# Nanobody replacements against a Butyrivibrio DUF5082 protein

The target was a DUF5082 domain-containing protein from an unclassified Butyrivibrio.

Target sequence, possibly one domain of the protein: MSRRSDIEHEIHSYERKIDNCERRMSRLEDIYDSMSTKRMYVESDVYEPERTYDMTFSEEFLGKLEQNSEEYQLEINNRTDTFLCNVTQFMNSIKRAIERLCEMIEEYRDRIGDLEAELDSLDDNDEY

Starting nanobody, numbered sequentially along the chain: EVQLVESGGGLVQAGGSLRLSCVASGILIEFMSLAWYRQPPGNERDWVATIRGSSTEYADSVKGRFTVSRDNAKNTLYLQMNSLEPEDTATYYCWDKIRRIWGQGTLVTVSS

The two are predicted to dock like this:
Amino acid sequence: MSRRSDIEHEIHSYERKIDNCERRMSRLEDIYDSMSTKRMYVESDVYEPERTYDMTFSEEFLGKLEQNSEEYQLEINNRTDTFLCNVTQFMNSIKRAIERLCEMIEEYRDRIGDLEAELDSLDDNDEY
Amino acid sequence: EVQLVESGGGLVQAGGSLRLSCVASGILIEFMSLAWYRQPPGNERDWVATIRGSSTEYADSVKGRFTVSRDNAKNTLYLQMNSLEPEDTATYYCWDKIRRIWGQGTLVTVSS
């Protein structure tokens, strides 16, 4: 194989690596968007407590029922907050992975640029 | 399918203001390295502004007059243009450096 052919092969190898990074980024972006949507639904649907208290009972029974319901609601809210925090941490991990893939693409494009410059230099020198 | 669509161009008097939008689809704008370019009639595309993470950069000719920003919830890049001059007349494009994708452009005309 000629030196020119070797350089062209390396360029195509980097181009394939860029394509792979872009595919991985697209999958991660889909996951990030899906997680963001689900987090939003949990925030809106779980934190609408007014709709859960439309019942009438005696005042004494209602007082005790309201105390128990408040304790249960506080536990649900606390577990919901923990879940939202974990989802946020996971989404931040996805963000960092996407940012790393962007850096890799830039690195590969820089290497392709160097190889293209070497290819031009070889044309000038190979005749000798 | 990844697309960038600019809007908000039009005719404006010198000294006026205009806000351009670039709506992205198929990608999340939060993760893009984005720029605004402009192409004056009969000329090459010139760099205007870049936004990368929380960092912004501007061409000297627009510093202090133009502001680039984005809204991740709307997946939209903005260019706020103030104190417009006739020299700002151009077709404005948004550009994603990572995927090397251009929008279709929006025309801004500044009359004196």

Every structure and outcome here was predicted, with no measured affinity behind any of them.

Round 1. With I27V, L28Y and R100Q, computed binding stayed about level, and the starting design remained the parent. In CDR1, Leu28 had rested against the target's Glu29 and Tyr32; Tyr28 lay against Tyr32 and Asp33 and hydrogen-bonded to the latter. Val27, like the isoleucine, only grazed target Glu29. In CDR3, Gln100 exchanged a close approach of positive charges for a hydrogen bond to target Arg109. These contacts and further gains elsewhere looked favorable, so they did not explain the flat result.

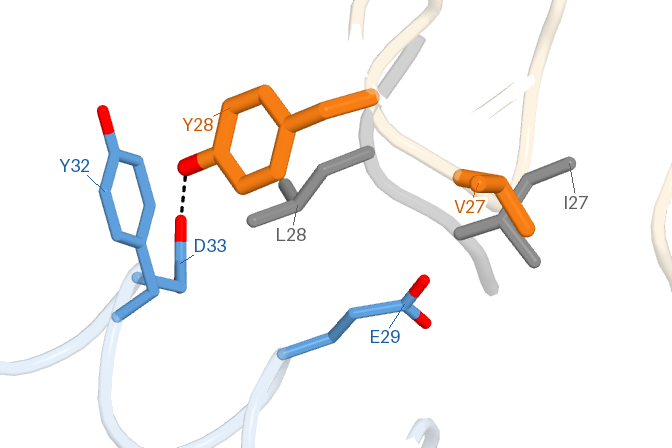
L28Y and I27V beside target Glu29, Tyr32 and Asp33, with old side chains gray, new ones orange and target residues blue. Dashes in these pictures mark polar contacts in a single prediction; the text goes by what most predictions agree on, which may be fewer bonds.

Round 2. I27L, E30R and R99H together came out behind in the prediction. In the parent, the binder's Glu30 formed a salt bridge with target Lys95, and its Arg99 formed another with target Glu29. The variant could not be placed reliably. Reversing one charge and largely removing the other plausibly spoiled both pairings, although no single replacement could be blamed.

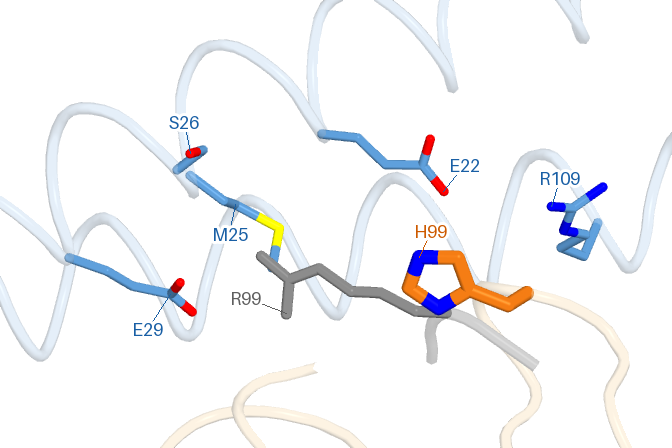
R99H with target Glu22, Met25, Ser26, Glu29 and Arg109.

Round 3. The combination of L28F, F31Q and R99Y was expected to reduce affinity. The parent's Phe31 sat in CDR1 against target Tyr32, Lys95 and Ile98, whose ring and aliphatic carbons offered a largely nonpolar surface. Glutamine would probably suit that surface poorly, and Tyr99 could not reproduce the arginine's salt bridge to target Glu29. Both points were inferences, since the variant had no dependable bound structure.

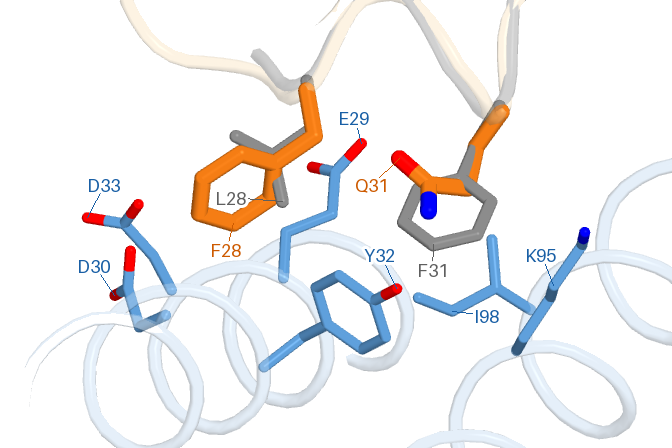
F31Q and L28F laid onto the parent's pose, near target Glu29, Tyr32, Asp33, Lys95 and Ile98.

Round 4. After I27D, F31E and R99H, computed binding went down, and the binding geometry was uncertain. In the parent's arrangement, Asp27 would have brought a negative charge near target Glu29 just as that residue lost its partner, the binder's Arg99. Glu31 would also have put a carboxylate against target Tyr32 and Ile98, a likely cost even with Lys95 nearby.

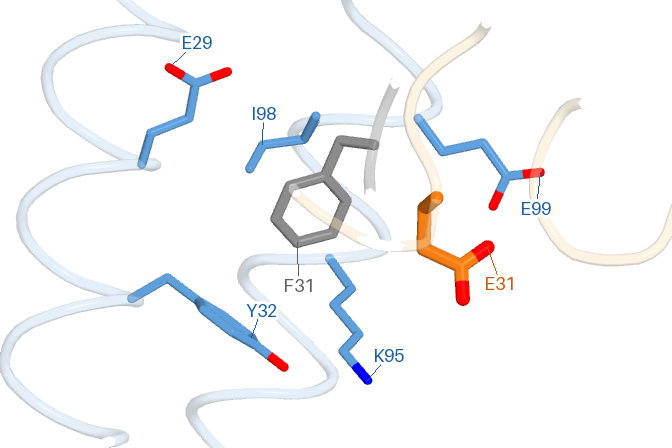
F31E among target Glu29, Tyr32, Lys95, Ile98 and Glu99.

Round 5. L28D, made alone, fell behind the parent in the prediction. The binder's Leu28 had covered target Tyr32 and Glu29. No convincing complex emerged, but this time the loss belonged to one replacement. Aspartate probably offered too little nonpolar surface to the tyrosine while bringing its charge close to the target's acidic Glu29 and Asp33.

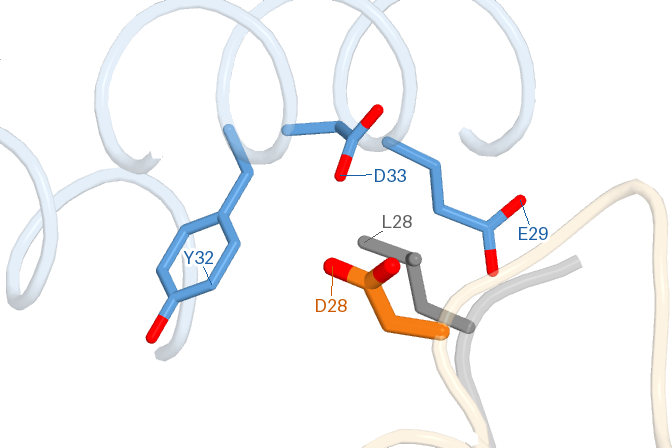
L28D superimposed on the parent's pose, with target Glu29, Tyr32 and Asp33.

Round 6. F31M, K97Y and R100Q lowered computed binding. Methionine replaced the ring that had met target Tyr32, Lys95 and Ile98, while tyrosine replaced a CDR3 lysine at the fringe of target Glu106. The new contacts could not be read with confidence. Gln100 had been tolerated in round 1, which cast more suspicion on the other two replacements without separating them.

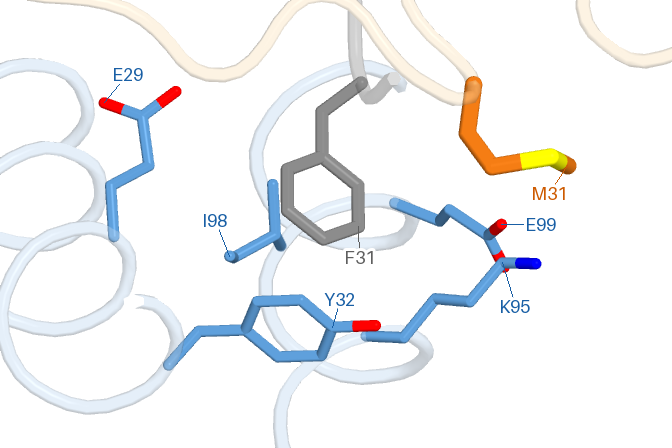
F31M overlaid on the parent's pose, near target Tyr32, Lys95 and Ile98.

Round 7. The variant carrying L28K, K97R and I98M came out behind in the prediction. The binder's Ile98, in CDR3, had nestled against target Cys102 and Glu106, with a backbone hydrogen bond to Arg109. Exchanging the branched side chains at 28 and 98 for longer, more flexible ones may have loosened both loops' fit, but there was no trustworthy model in which to check this.

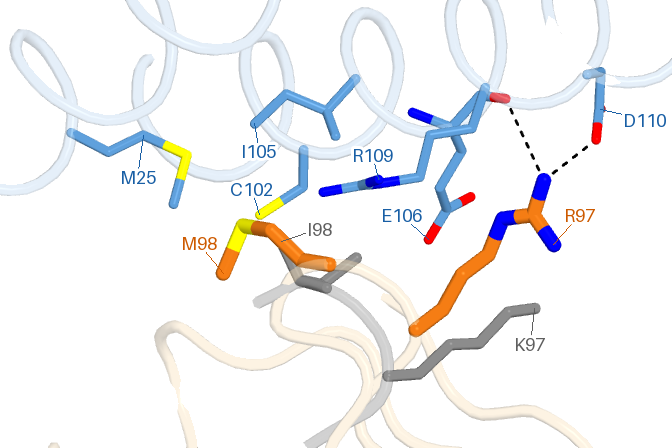
I98M and K97R with target Met25, Cys102, Ile105, Glu106 and Arg109.

Round 8. F31L alone was expected to enhance affinity greatly, and this variant became the parent. Leu31 kept the phenylalanine's contacts with target Tyr32, Lys95 and Ile98 and also reached Glu29. Its CDR1 neighbors adjusted: Ile27 settled against target Glu29 as Leu28 left it, and Glu30 gave up its salt bridge with target Lys95 to lie against Tyr32 and hydrogen-bond to it. The smaller, branched side chain seemed to let the loop seat better while preserving the nonpolar contact.

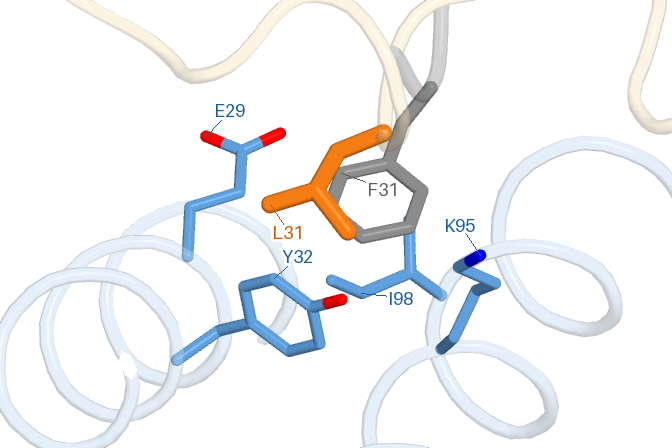
F31L among target Glu29, Tyr32, Lys95 and Ile98.

Round 9. With I27T, L31S and R99H, computed binding dropped sharply. All three of the parent's side chains had touched target Glu29, Arg99 through a salt bridge, and Leu31 had also spanned target Tyr32 and Ile98. The variant found no well-defined position. Serine was probably too small and polar to stand in for leucine, though the other replacements could have contributed.

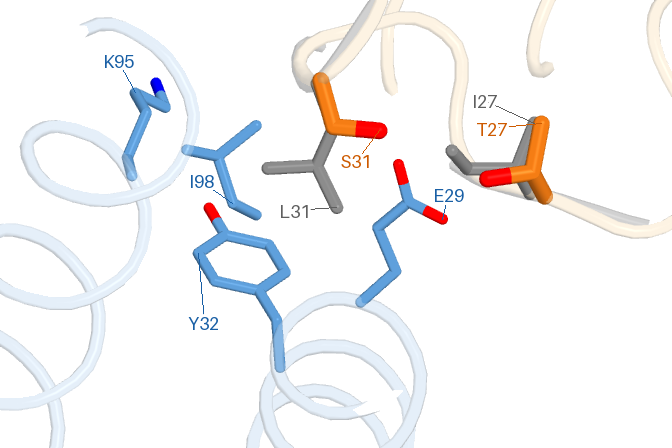
L31S and I27T placed on the parent's pose, beside target Glu29, Tyr32, Lys95 and Ile98.

Round 10. I27R, S33V and S54D came out ahead in the prediction, and all were carried forward with Leu31 in the new parent. Where Ile27 had simply leaned on target Glu29, Arg27 kept that contact, formed salt bridges with Glu29, Asp30 and Asp33, and hydrogen-bonded to Ser26. A long, positive side chain was a natural match for this acidic stretch of helix. The binder's Val33 met target Cys102, whereas serine had made no lasting contact; position 54 in CDR2 had no stable partner before or after. Elsewhere, the binder's Lys97 gained a salt bridge to target Glu106, while framework Arg70 came near the similarly charged target Lys95. The gain belonged to the set as a whole.

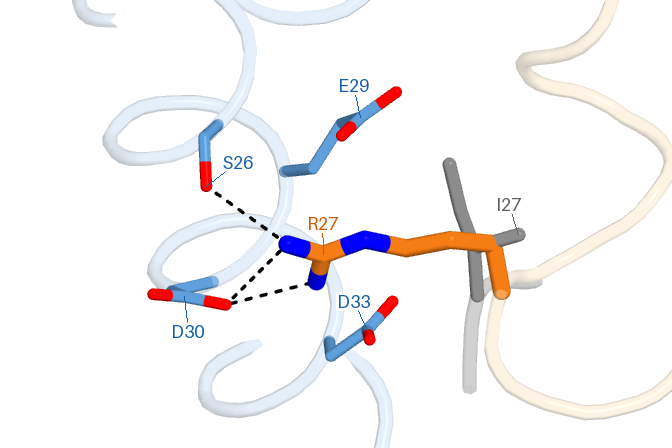
I27R with target Ser26, Glu29, Asp30 and Asp33.

Round 11. L31G, G53Y and R100F were expected to reduce affinity substantially. Glycine removed the side chain that had lain between target Tyr32 and Ile98. Tyr53 added bulk where a CDR2 glycine had just skimmed target Glu99, and Phe100 replaced the arginine alongside target Arg109. Losing Leu31 was a plausible cause, but the complex was too uncertain to support a firmer reading.

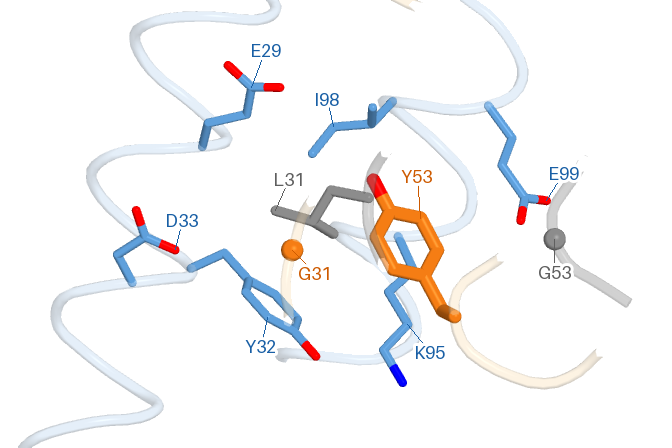
L31G and G53Y near target Tyr32, Lys95, Ile98 and Glu99.

Round 12. R27H, V33L and I98T finished far behind the parent in the prediction, with no reliable placement on the target. Histidine was unlikely to sustain Arg27's salt bridges. The binder's Val33 and Ile98 had both touched target Cys102, with the isoleucine also against Met25 and Glu106, so enlarging one and making the other smaller and more polar may have disturbed a shared patch.

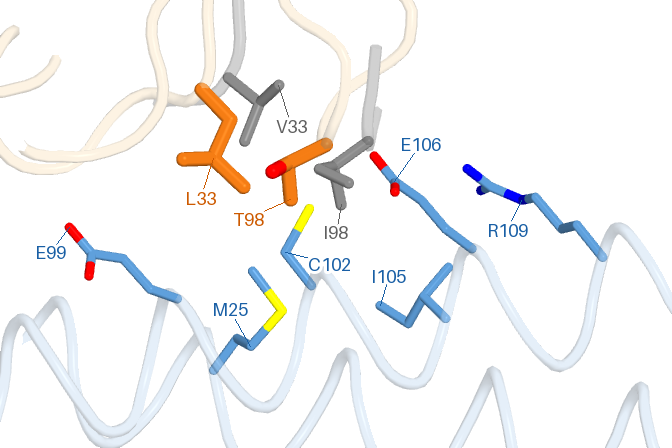
I98T and V33L with target Met25, Cys102, Glu106 and Arg109.

Round 13. The single replacement R52I sent computed binding steeply down. Arg52, in CDR2, had formed a salt bridge with target Glu106, and isoleucine made no persistent contact in its place. The effects spread to the other loops: Arg27 lost its bridge to target Asp33, Leu31 lost target Lys95, and the binder's Ile98 lost target Glu106. This suggested that the residue at 52 influenced how the whole nanobody sat.

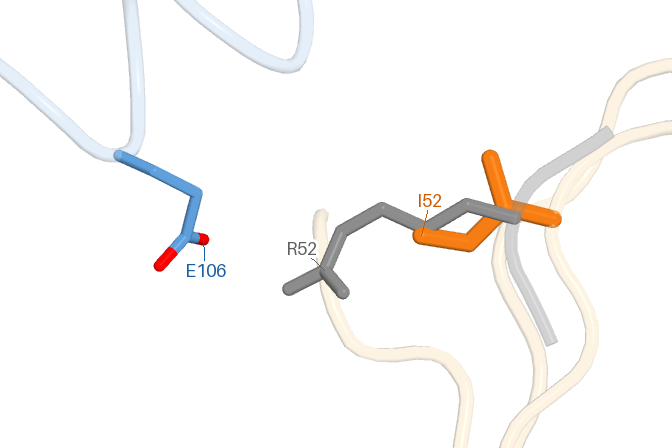
R52I beside target Glu106.

Round 14. R27I, L31F and V33S, which restored the starting sequence apart from Asp54, came out far behind in the prediction. Ile27 only brushed target Glu29, with the arginine's polar network gone. Phe31 no longer reached Glu29, Ser33 lost target Cys102, and the binder's Glu30 let go of target Tyr32. New contacts from the binder's Leu28 and Ile98 to target Glu29 and Ile105, respectively, did not compensate, and Asp54 alone could not preserve the gains.

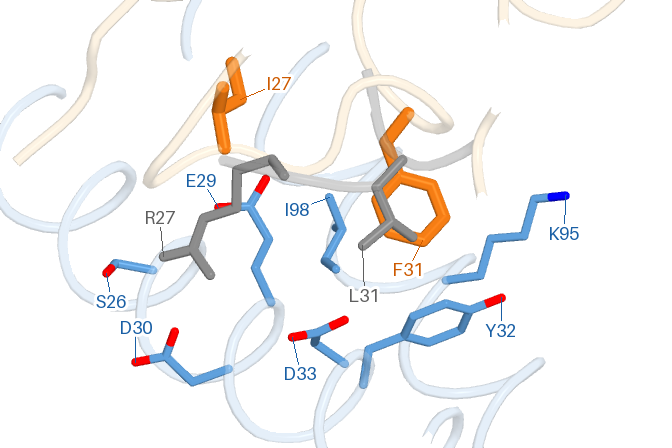
L31F and R27I with target Ser26, Glu29, Asp30, Tyr32, Asp33, Lys95 and Ile98.

Round 15. R27H on its own was expected to reduce affinity. His27 still lay against target Glu29 and hydrogen-bonded to it, but the salt bridges to the acidic cluster and the bond to Ser26 disappeared. The binder's Ile98 also slipped off target Met25. By isolating position 27, this round supported the idea that arginine's charge and reach mattered.

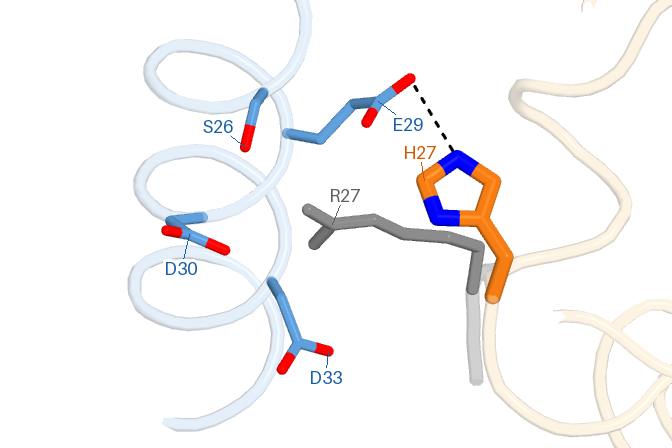
R27H near target Ser26, Glu29, Asp30 and Asp33.

Round 16. R100E left computed binding essentially unchanged, and the parent was kept. Arg100 had lain against target Arg109 despite their like charges. Glu100 removed that apparent repulsion and stayed in contact, but formed no salt bridge. Together with round 1, this suggested that charge at this CDR3 position counted for little.

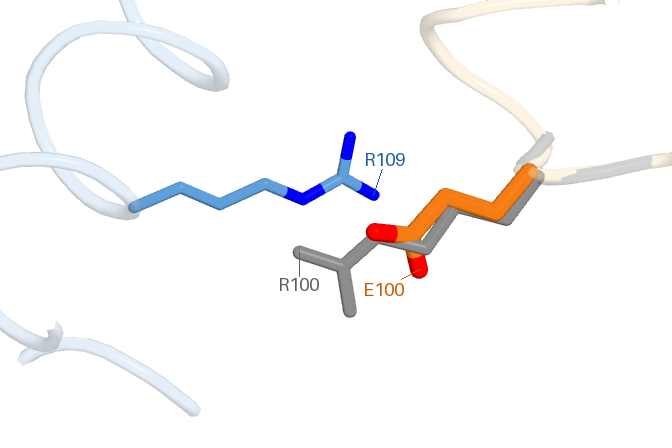
R100E beside target Arg109.

Round 17. R52P came out behind in the prediction. Proline, like isoleucine, lost the salt bridge to target Glu106 and found no stable partner, again pointing to the value of that pairing. The penalty was milder than in round 13, perhaps because the other loops kept their contacts this time.

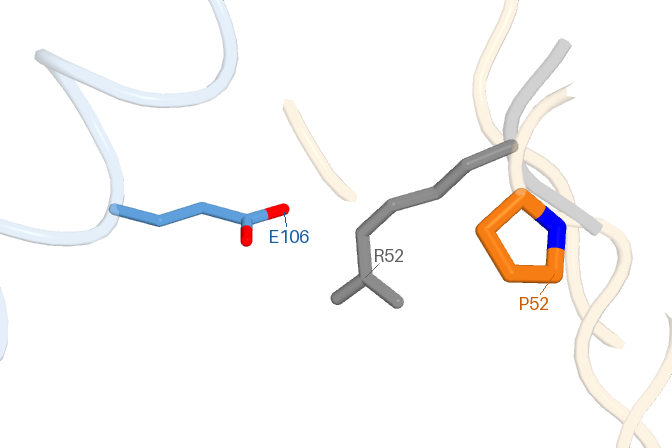
R52P with target Glu106.

Round 18. With R27A, L31W and I98L, computed binding fell a long way, and no credible bound arrangement emerged. Alanine could not replace Arg27's bonds to the acidic cluster, and tryptophan was probably too bulky for a site where leucine had outdone phenylalanine. Leu98 also altered the branching presented to target Met25, Cys102 and Glu106. Their separate shares remained unknown.

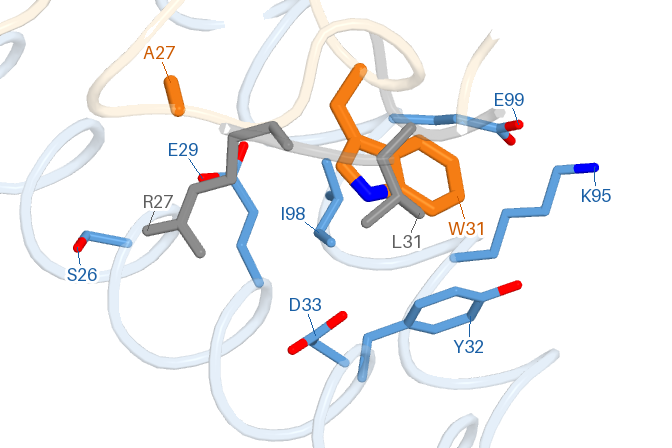
L31W and R27A among target Ser26, Glu29, Tyr32, Asp33, Lys95 and Ile98.

The best design overall came from round 10 and carried I27R, F31L, S33V and S54D. It came out far ahead of the starting nanobody in the prediction, with moderate confidence in its modelled interface.

Final sequence: EVQLVESGGGLVQAGGSLRLSCVASGRLIELMVLAWYRQPPGNERDWVATIRGDSTEYADSVKGRFTVSRDNAKNTLYLQMNSLEPEDTATYYCWDKIRRIWGQGTLVTVSS

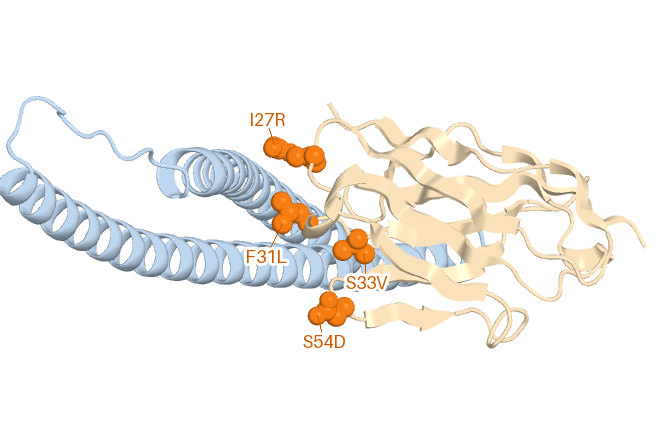
The whole final complex, with the target pale blue, the binder pale orange and the side chains changed from the start as orange spheres.

Against this helical surface, the predictions favored compact nonpolar side chains flanked by positive ones that reached the target's acids. The clearest preferences in the binder were leucine at 31, against target Glu29, Tyr32, Lys95 and Ile98; arginine at 27, facing target Glu29, Asp30 and Asp33; and arginine at 52, paired with target Glu106. The favored design also held Leu28 and Glu30 against target Tyr32, Val33 and Ile98 against target Cys102, and Lys97 and Arg99 in salt bridges with target Glu106 and Glu29, respectively. Of these supporting positions, only 28 was tested alone. Position 100 appeared permissive, and Asp54 had no demonstrated role.

The predictions disfavored aspartate at 28, phenylalanine in place of leucine at 31, and giving up the arginine at 27 or 52. Tiny, polar or very bulky residues at 31 also looked best avoided, although that evidence came only from combined replacements.